Target, a polymerase beta nucleotidyltransferase domain-containing protein: MVAAIAQIIQQIVEKLESEYKPLKVILFGSFSADKSGSDSDIDLLIIKDTNERFIDRWVTVRKILSDPKRKLAIETLILTPKEINERLSGGDQFISEIIENGKELYVS

Starting design, a 63-residue minibinder: SMEETLLGIIAAMKAALDYIFNKGVEAGPDIDPAEKDRLERMIITAEAILEGSKERLRLVRAQ

Here is the predicted structure of the unmutated complex.
């Protein structure tokens, strides 16, 4: 992970910690494996214990992370611990790979 | 080319997610629950296609 990208990711984590207070933030995709190209996105799984509907969480987080100066796209998936457990019990390989191989950026 | 196709799909999915975000901001708390269900499914689908297309693009570029 190049130093400039690491700094952007650190700033994102700090915003999420202060403004959203998630249980966990996990980096996955190209930047988690240090296989990034110039067009790579930052991909985050955010675990939050909340009663908000999925879309409301997603809108809220995109608002918090909005930065007109940042050219890098950030893609977020915000799930509750219950939803994570349901996905894993149902054999969801996408979620399983993120949990097993993703980089934990923040744990409350 | 496969690369051009994948870049087009990626761009289209990012545009769709931006549209959904703007619609969610504009609608606020009063949006009909059925419309929220529909938008949620669109987000899940668009993100799945986006991630799959990005992975496929990586494989194409590695050749």

The site centres on a target helix that presents F54, I55, W58 and V59, bordered by the charged R53, D56, R62 and K63. Beside it, the target's strands and loops carry the acidic D41, D43 and E75, with F28 and F94 nearby. The binder lies across this surface with two helices.

Structures and outcomes alike are computed: a model's assessment of the predicted interface, not an assay, settles each comparison. Every candidate is made from and compared with the template, meaning the best design so far, which at first is the starting design. Substitutions always refer to binder residues.

Candidate 1 carries R61→P, near the end of helix 2, where the arginine only grazes target D39. The result is a large predicted loss. The candidate has no reliable placement on the target, so its contacts cannot be read. Proline lacks a backbone amide hydrogen and strains a helix, which seems a likelier cause than the removal of such a marginal contact.

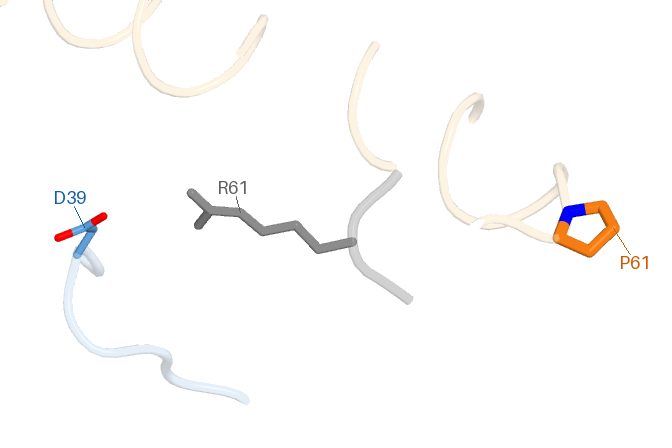
R61→P overlaid on the template's pose near target D39, with the old side chain in gray, the new one in orange and target residues in blue. These views use one predicted model apiece and draw its polar contacts as dashes; some don't hold up in repeat predictions, and the text doesn't count them.

Candidate 2 makes F21→E in helix 1, where the phenylalanine rests against target W58, V59, R62 and K63. It is predicted to bind far worse, and its binding mode is uncertain. Glutamate might seem a match for the basic residues there, but the position probably depends on covering W58 and V59 with nonpolar surface, which a carboxylate does poorly.

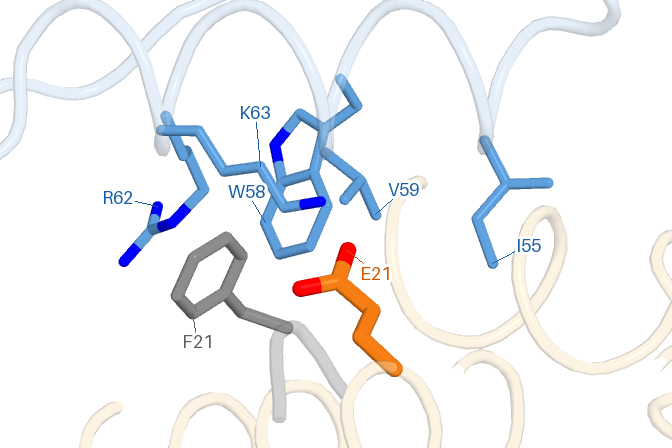
F21→E overlaid on the template's pose, with target I55, W58, V59, R62 and K63.

In candidate 3 the substitution is E40→Y, in helix 2. The glutamate forms a salt bridge with target R53, hydrogen-bonds to the backbone of target F54 and I55, and lies against both. This candidate underperforms by a wide margin in silico and yields no dependable pose. Tyrosine is neutral and much bulkier, so it presumably cannot reproduce that compact polar network.

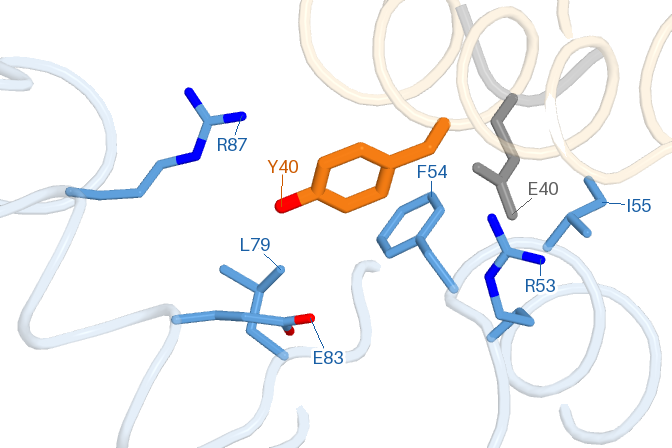
E40→Y with target R53, F54, I55, L79, E83 and R87.

Candidate 4 combines D18→Q and F21→M in helix 1. The aspartate pairs with target R62, and the phenylalanine covers target W58, V59, R62 and K63. Together they give a large predicted loss, with no trustworthy model of the complex. Glutamine gives up the charge and methionine trades a rigid ring for a flexible chain. Either could be responsible, and the pair does not separate them.

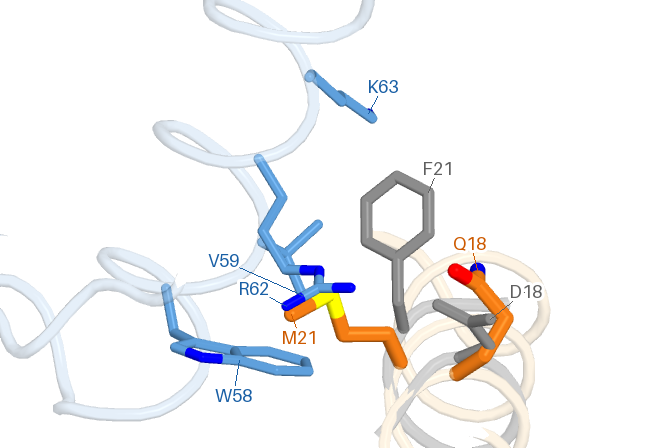
D18→Q and F21→M overlaid on the template's pose, with target W58, V59, R62 and K63.

Candidate 5 has E51→N in helix 2. The glutamate touches target F94 and sits close to the like charge of target D43. Predicted binding is far worse, and the new contacts cannot be assigned. Removing a repulsive charge is evidently not sufficient here. The shorter, still polar asparagine may lose the contact with F94, and it is also less favorable in a helix.

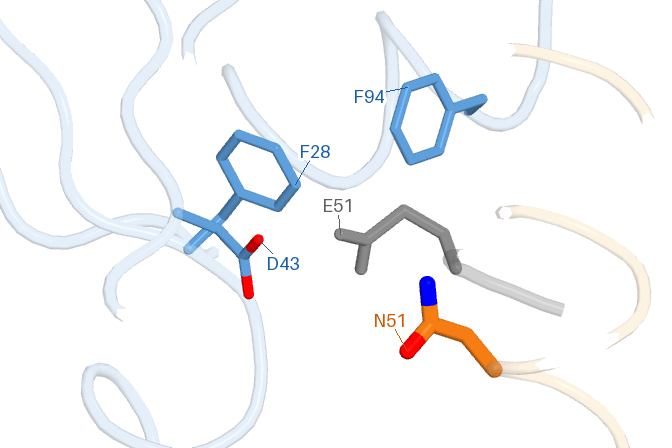
E51→N overlaid on the template's pose, with target F28, D43 and F94.

Candidate 6 makes E40→D, at the glutamate that links target R53 with the backbone of F54 and I55. The predicted loss is large, and the binder's position on the target is unresolved. Aspartate keeps the charge but is one methylene shorter, which suggests that reach and geometry matter at this position and that negative charge alone does not suffice.

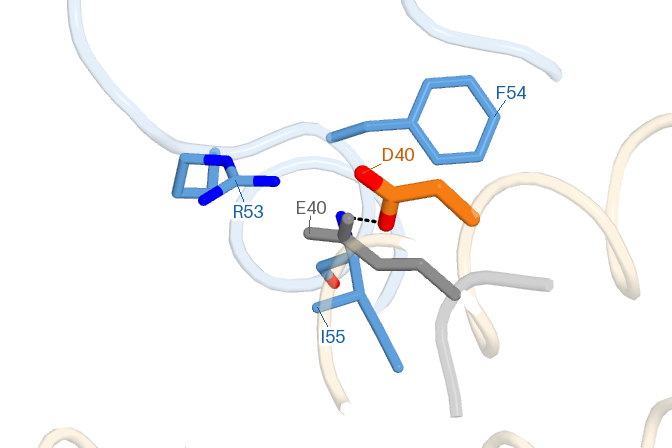
E40→D with target R53, F54 and I55.

Candidate 7 carries E40→R, replacing the same partner of target R53, F54 and I55. It falls far below the template in silico, again without a credible pose. Arginine would put a positive charge beside R53 and cannot accept hydrogen bonds from backbone amides. Taken with tyrosine and aspartate, it points to a need for both the charge and the length of glutamate.

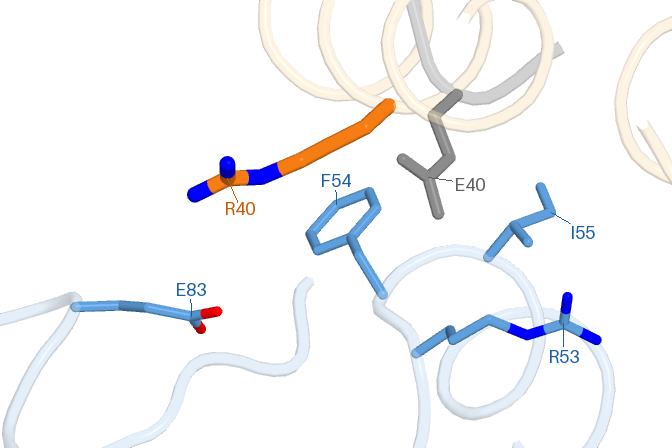
E40→R with target R53, F54, I55 and E83.

Candidate 8 introduces K36→Y in helix 2. The lysine runs along target R53 and I55 and forms a salt bridge with target D56. This candidate is predicted to bind much worse, and no contacts can be stated with confidence. Lysine offers a slim hydrocarbon stem with a charged tip, whereas tyrosine cannot keep the salt bridge and may fit the space poorly.

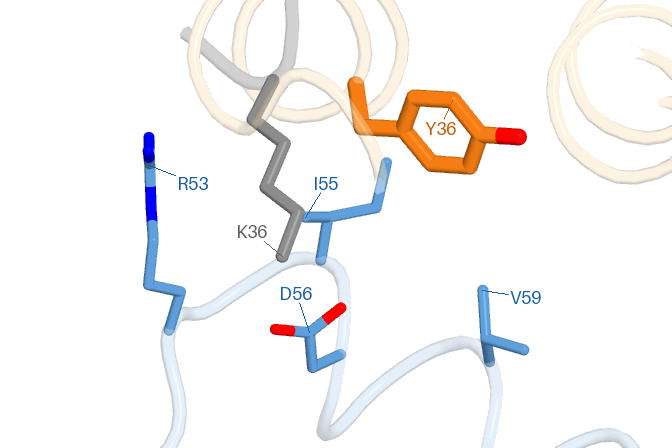
K36→Y overlaid on the template's pose, with target R53, I55, D56 and V59.

Candidate 9 pairs L17→Y in helix 1 with I43→L in helix 2. Binder L17 touches target W58, while binder I43 touches target F54, I55 and W58. The outcome is a large predicted loss, with the docking left uncertain. Both substitutions alter the packing around W58. A larger ring bearing a hydroxyl could be hard to accommodate there, but this candidate alone cannot assign the blame.

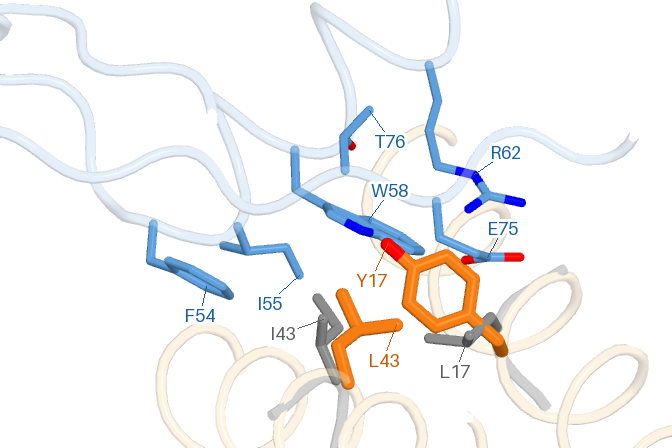
L17→Y and I43→L overlaid on the template's pose, with target F54, I55, W58, R62, E75 and T76.

Candidate 10 makes E47→Q in helix 2, where the glutamate hydrogen-bonds to target W58 and lies near the negative charge of target E75. It outperforms the template by a wide margin in silico. Binder Q47 now hydrogen-bonds to the backbone of target T76 instead. The amide has nearly the same size as the carboxylate, but it is neutral and can donate a hydrogen bond, so it probably both relieves repulsion and suits the target strand better. This candidate becomes the template.

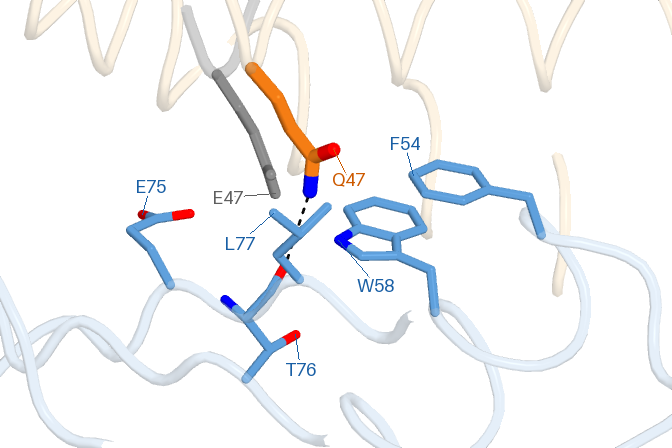
E47→Q with target F54, W58, E75, T76 and L77.

Candidate 11 has E51→F, at the glutamate that touches target F94 and approaches target D43. The result is a predicted gain. The new ring nestles against target F28, D43, E75 and F94. It likely helps by taking a negative charge out of an acidic region while adding nonpolar contact with the target's aromatic rings. Asparagine, tried before Q47 was present, offers only the first of these. The template now carries Q47 and F51.

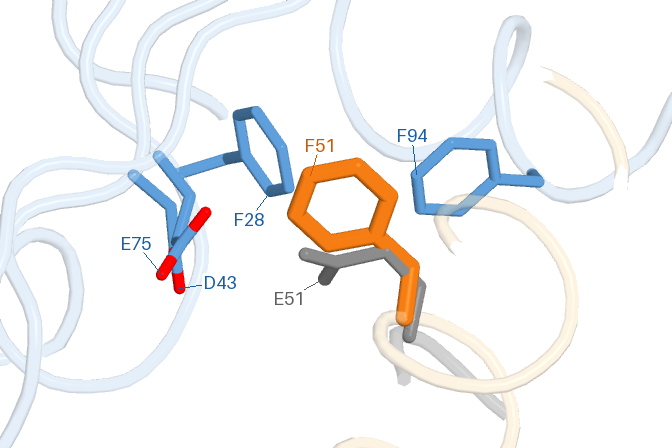
E51→F with target F28, D43, E75 and F94.

Candidate 12 combines G24→V in helix 1 with I43→L. The glycine has no consistent contact with the target, and the isoleucine lies against target F54, I55 and W58. The pair is predicted to bind better. Binder V24 reaches target I55 and V59, binder L43 keeps the partners of the isoleucine, and binder E40 no longer packs against target F54. The added nonpolar contact is a plausible cause, but neither substitution is isolated here. Since leucine is acceptable in this setting, L17→Y becomes the stronger suspect in candidate 9, although the backgrounds differ. Both V24 and L43 pass into the template.

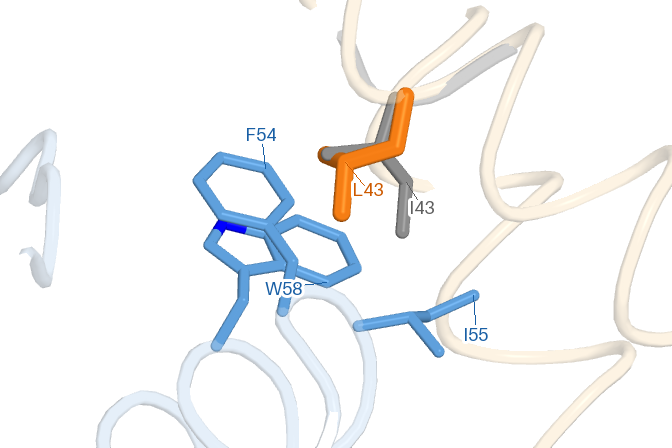
I43→L with target F54, I55 and W58.

Candidate 13 carries I20→R in helix 1 and L50→N in helix 2. The isoleucine contacts target W58, and the leucine contacts target E75. This candidate underperforms in silico. Binder R20 only brushes W58, and binder N50 makes glancing contact with target D41 and E75. New packing of binder Q47 on target F54 and of binder F51 on target L77 does not make up the difference. Thinner nonpolar coverage is the likely cost, and the template stays as it is.

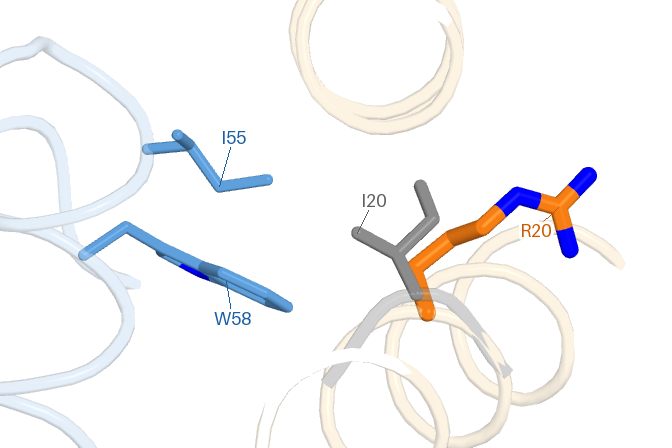
I20→R with target I55 and W58.

Candidate 14 makes L50→S alone, replacing the leucine that leans on target E75. Predicted binding is essentially unchanged. The serine has no lasting contact with the target, so the leucine's contact appears dispensable. This hints that I20→R drives the loss in candidate 13, though serine and asparagine need not behave alike. The template keeps L50.

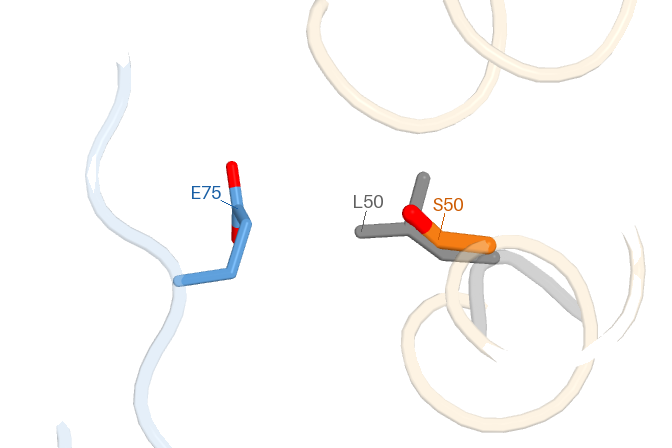
L50→S with target E75.

In candidate 15 the substitution is V24→A, at the valine that meets target I55 and V59. It comes out level with the template in silico. Alanine only skims V59, so the valine's fuller contact seems unnecessary. The gain in candidate 12 may therefore come from replacing a flexible glycine in helix 1, from I43→L, or from both. V24 remains in the template.

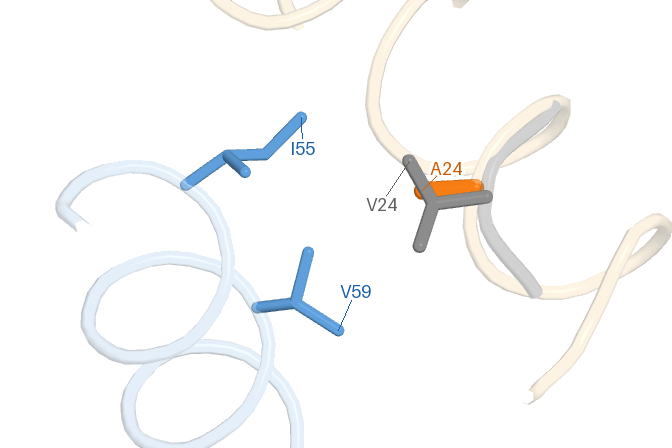
V24→A with target I55 and V59.

Candidate 16 pairs L17→F with F51→V. The leucine touches target W58, and the phenylalanine touches target F28, D43, E75 and F94. There is neither a clear predicted gain nor a loss. Binder F17 keeps W58 and extends to E75, binder V51 retains only F94, and binder Q47 picks up contact with target F54. Added packing at position 17 may offset reduced packing at 51, or each substitution may be nearly neutral. Neither is carried forward.

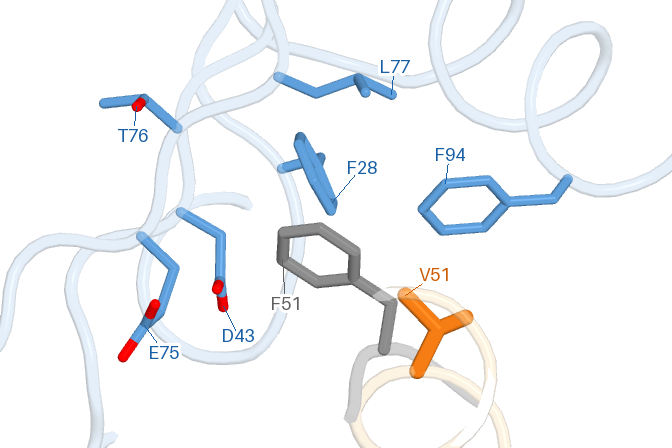
F51→V with target F28, D43, E75, T76, L77 and F94.

Candidate 17 has V24→T, again at the valine against target I55 and V59. It is predicted to bind about as well as the template. Threonine has a similar branched shape and keeps both contacts, so its hydroxyl seems to be tolerated. As with alanine, the position looks permissive, and the template is unchanged.

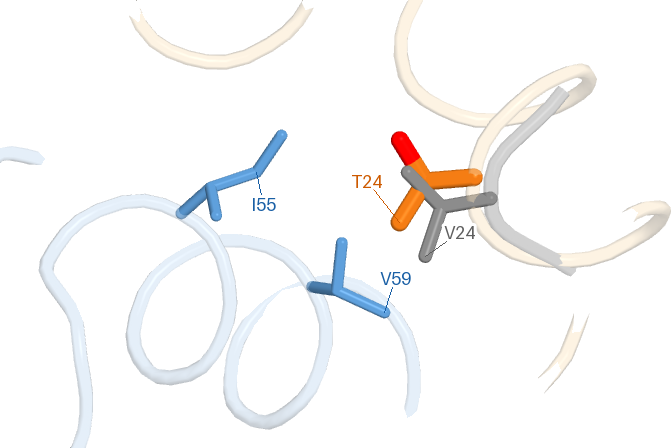
V24→T with target I55 and V59.

The best design overall is candidate 12, which carries G24→V, I43→L, E47→Q and E51→F. It is predicted to bind far better than the starting design, and its interface is modelled with confidence.

Final design: SMEETLLGIIAAMKAALDYIFNKVVEAGPDIDPAEKDRLERMLITAQAILFGSKERLRLVRAQ

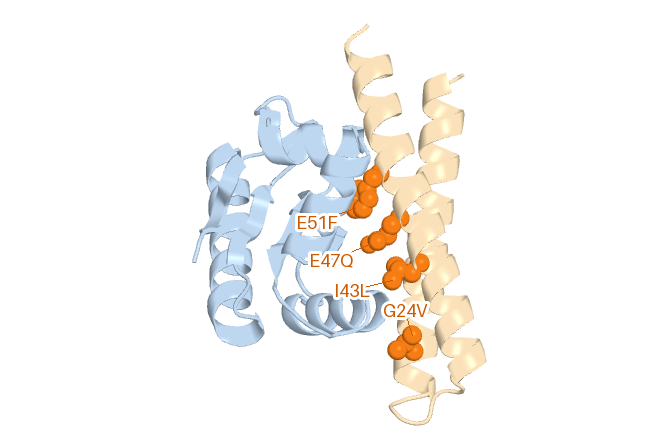
The whole final complex, with the target in pale blue, the binder in pale orange and the side chains that differ from the start as orange spheres.

The predictions favor a binder that covers the target's F54, I55, W58 and V59 with nonpolar side chains: phenylalanine at binder position 21, leucine or possibly phenylalanine at 17, isoleucine at 20, and leucine or isoleucine at 43. At the edge of that patch they favor precisely placed charges, with glutamate at binder 40 for target R53 and the adjacent backbone, and lysine at binder 36 for target D56. The salt bridges from binder K14, D18, D37 and K54 persist in the final model, but none is tested alone.

Toward the target's acidic D43 and E75, the predictions favor neutral side chains that also make a useful contact. Glutamine at binder 47 reaches the backbone of target T76, and a hydrophobic residue at binder 51 meets target F94, with phenylalanine the best supported. Binder 24 accepts valine, alanine or threonine, and binder 50 accepts leucine or serine. The choices to avoid are glutamate at binder 21, 47 or 51, asparagine at 51, tyrosine at 36, a change of length or charge at 40, and proline at 61 in helix 2. Tyrosine at binder 17 and arginine at 20, both facing target W58, are probably unfavorable too, though each appears only alongside another substitution.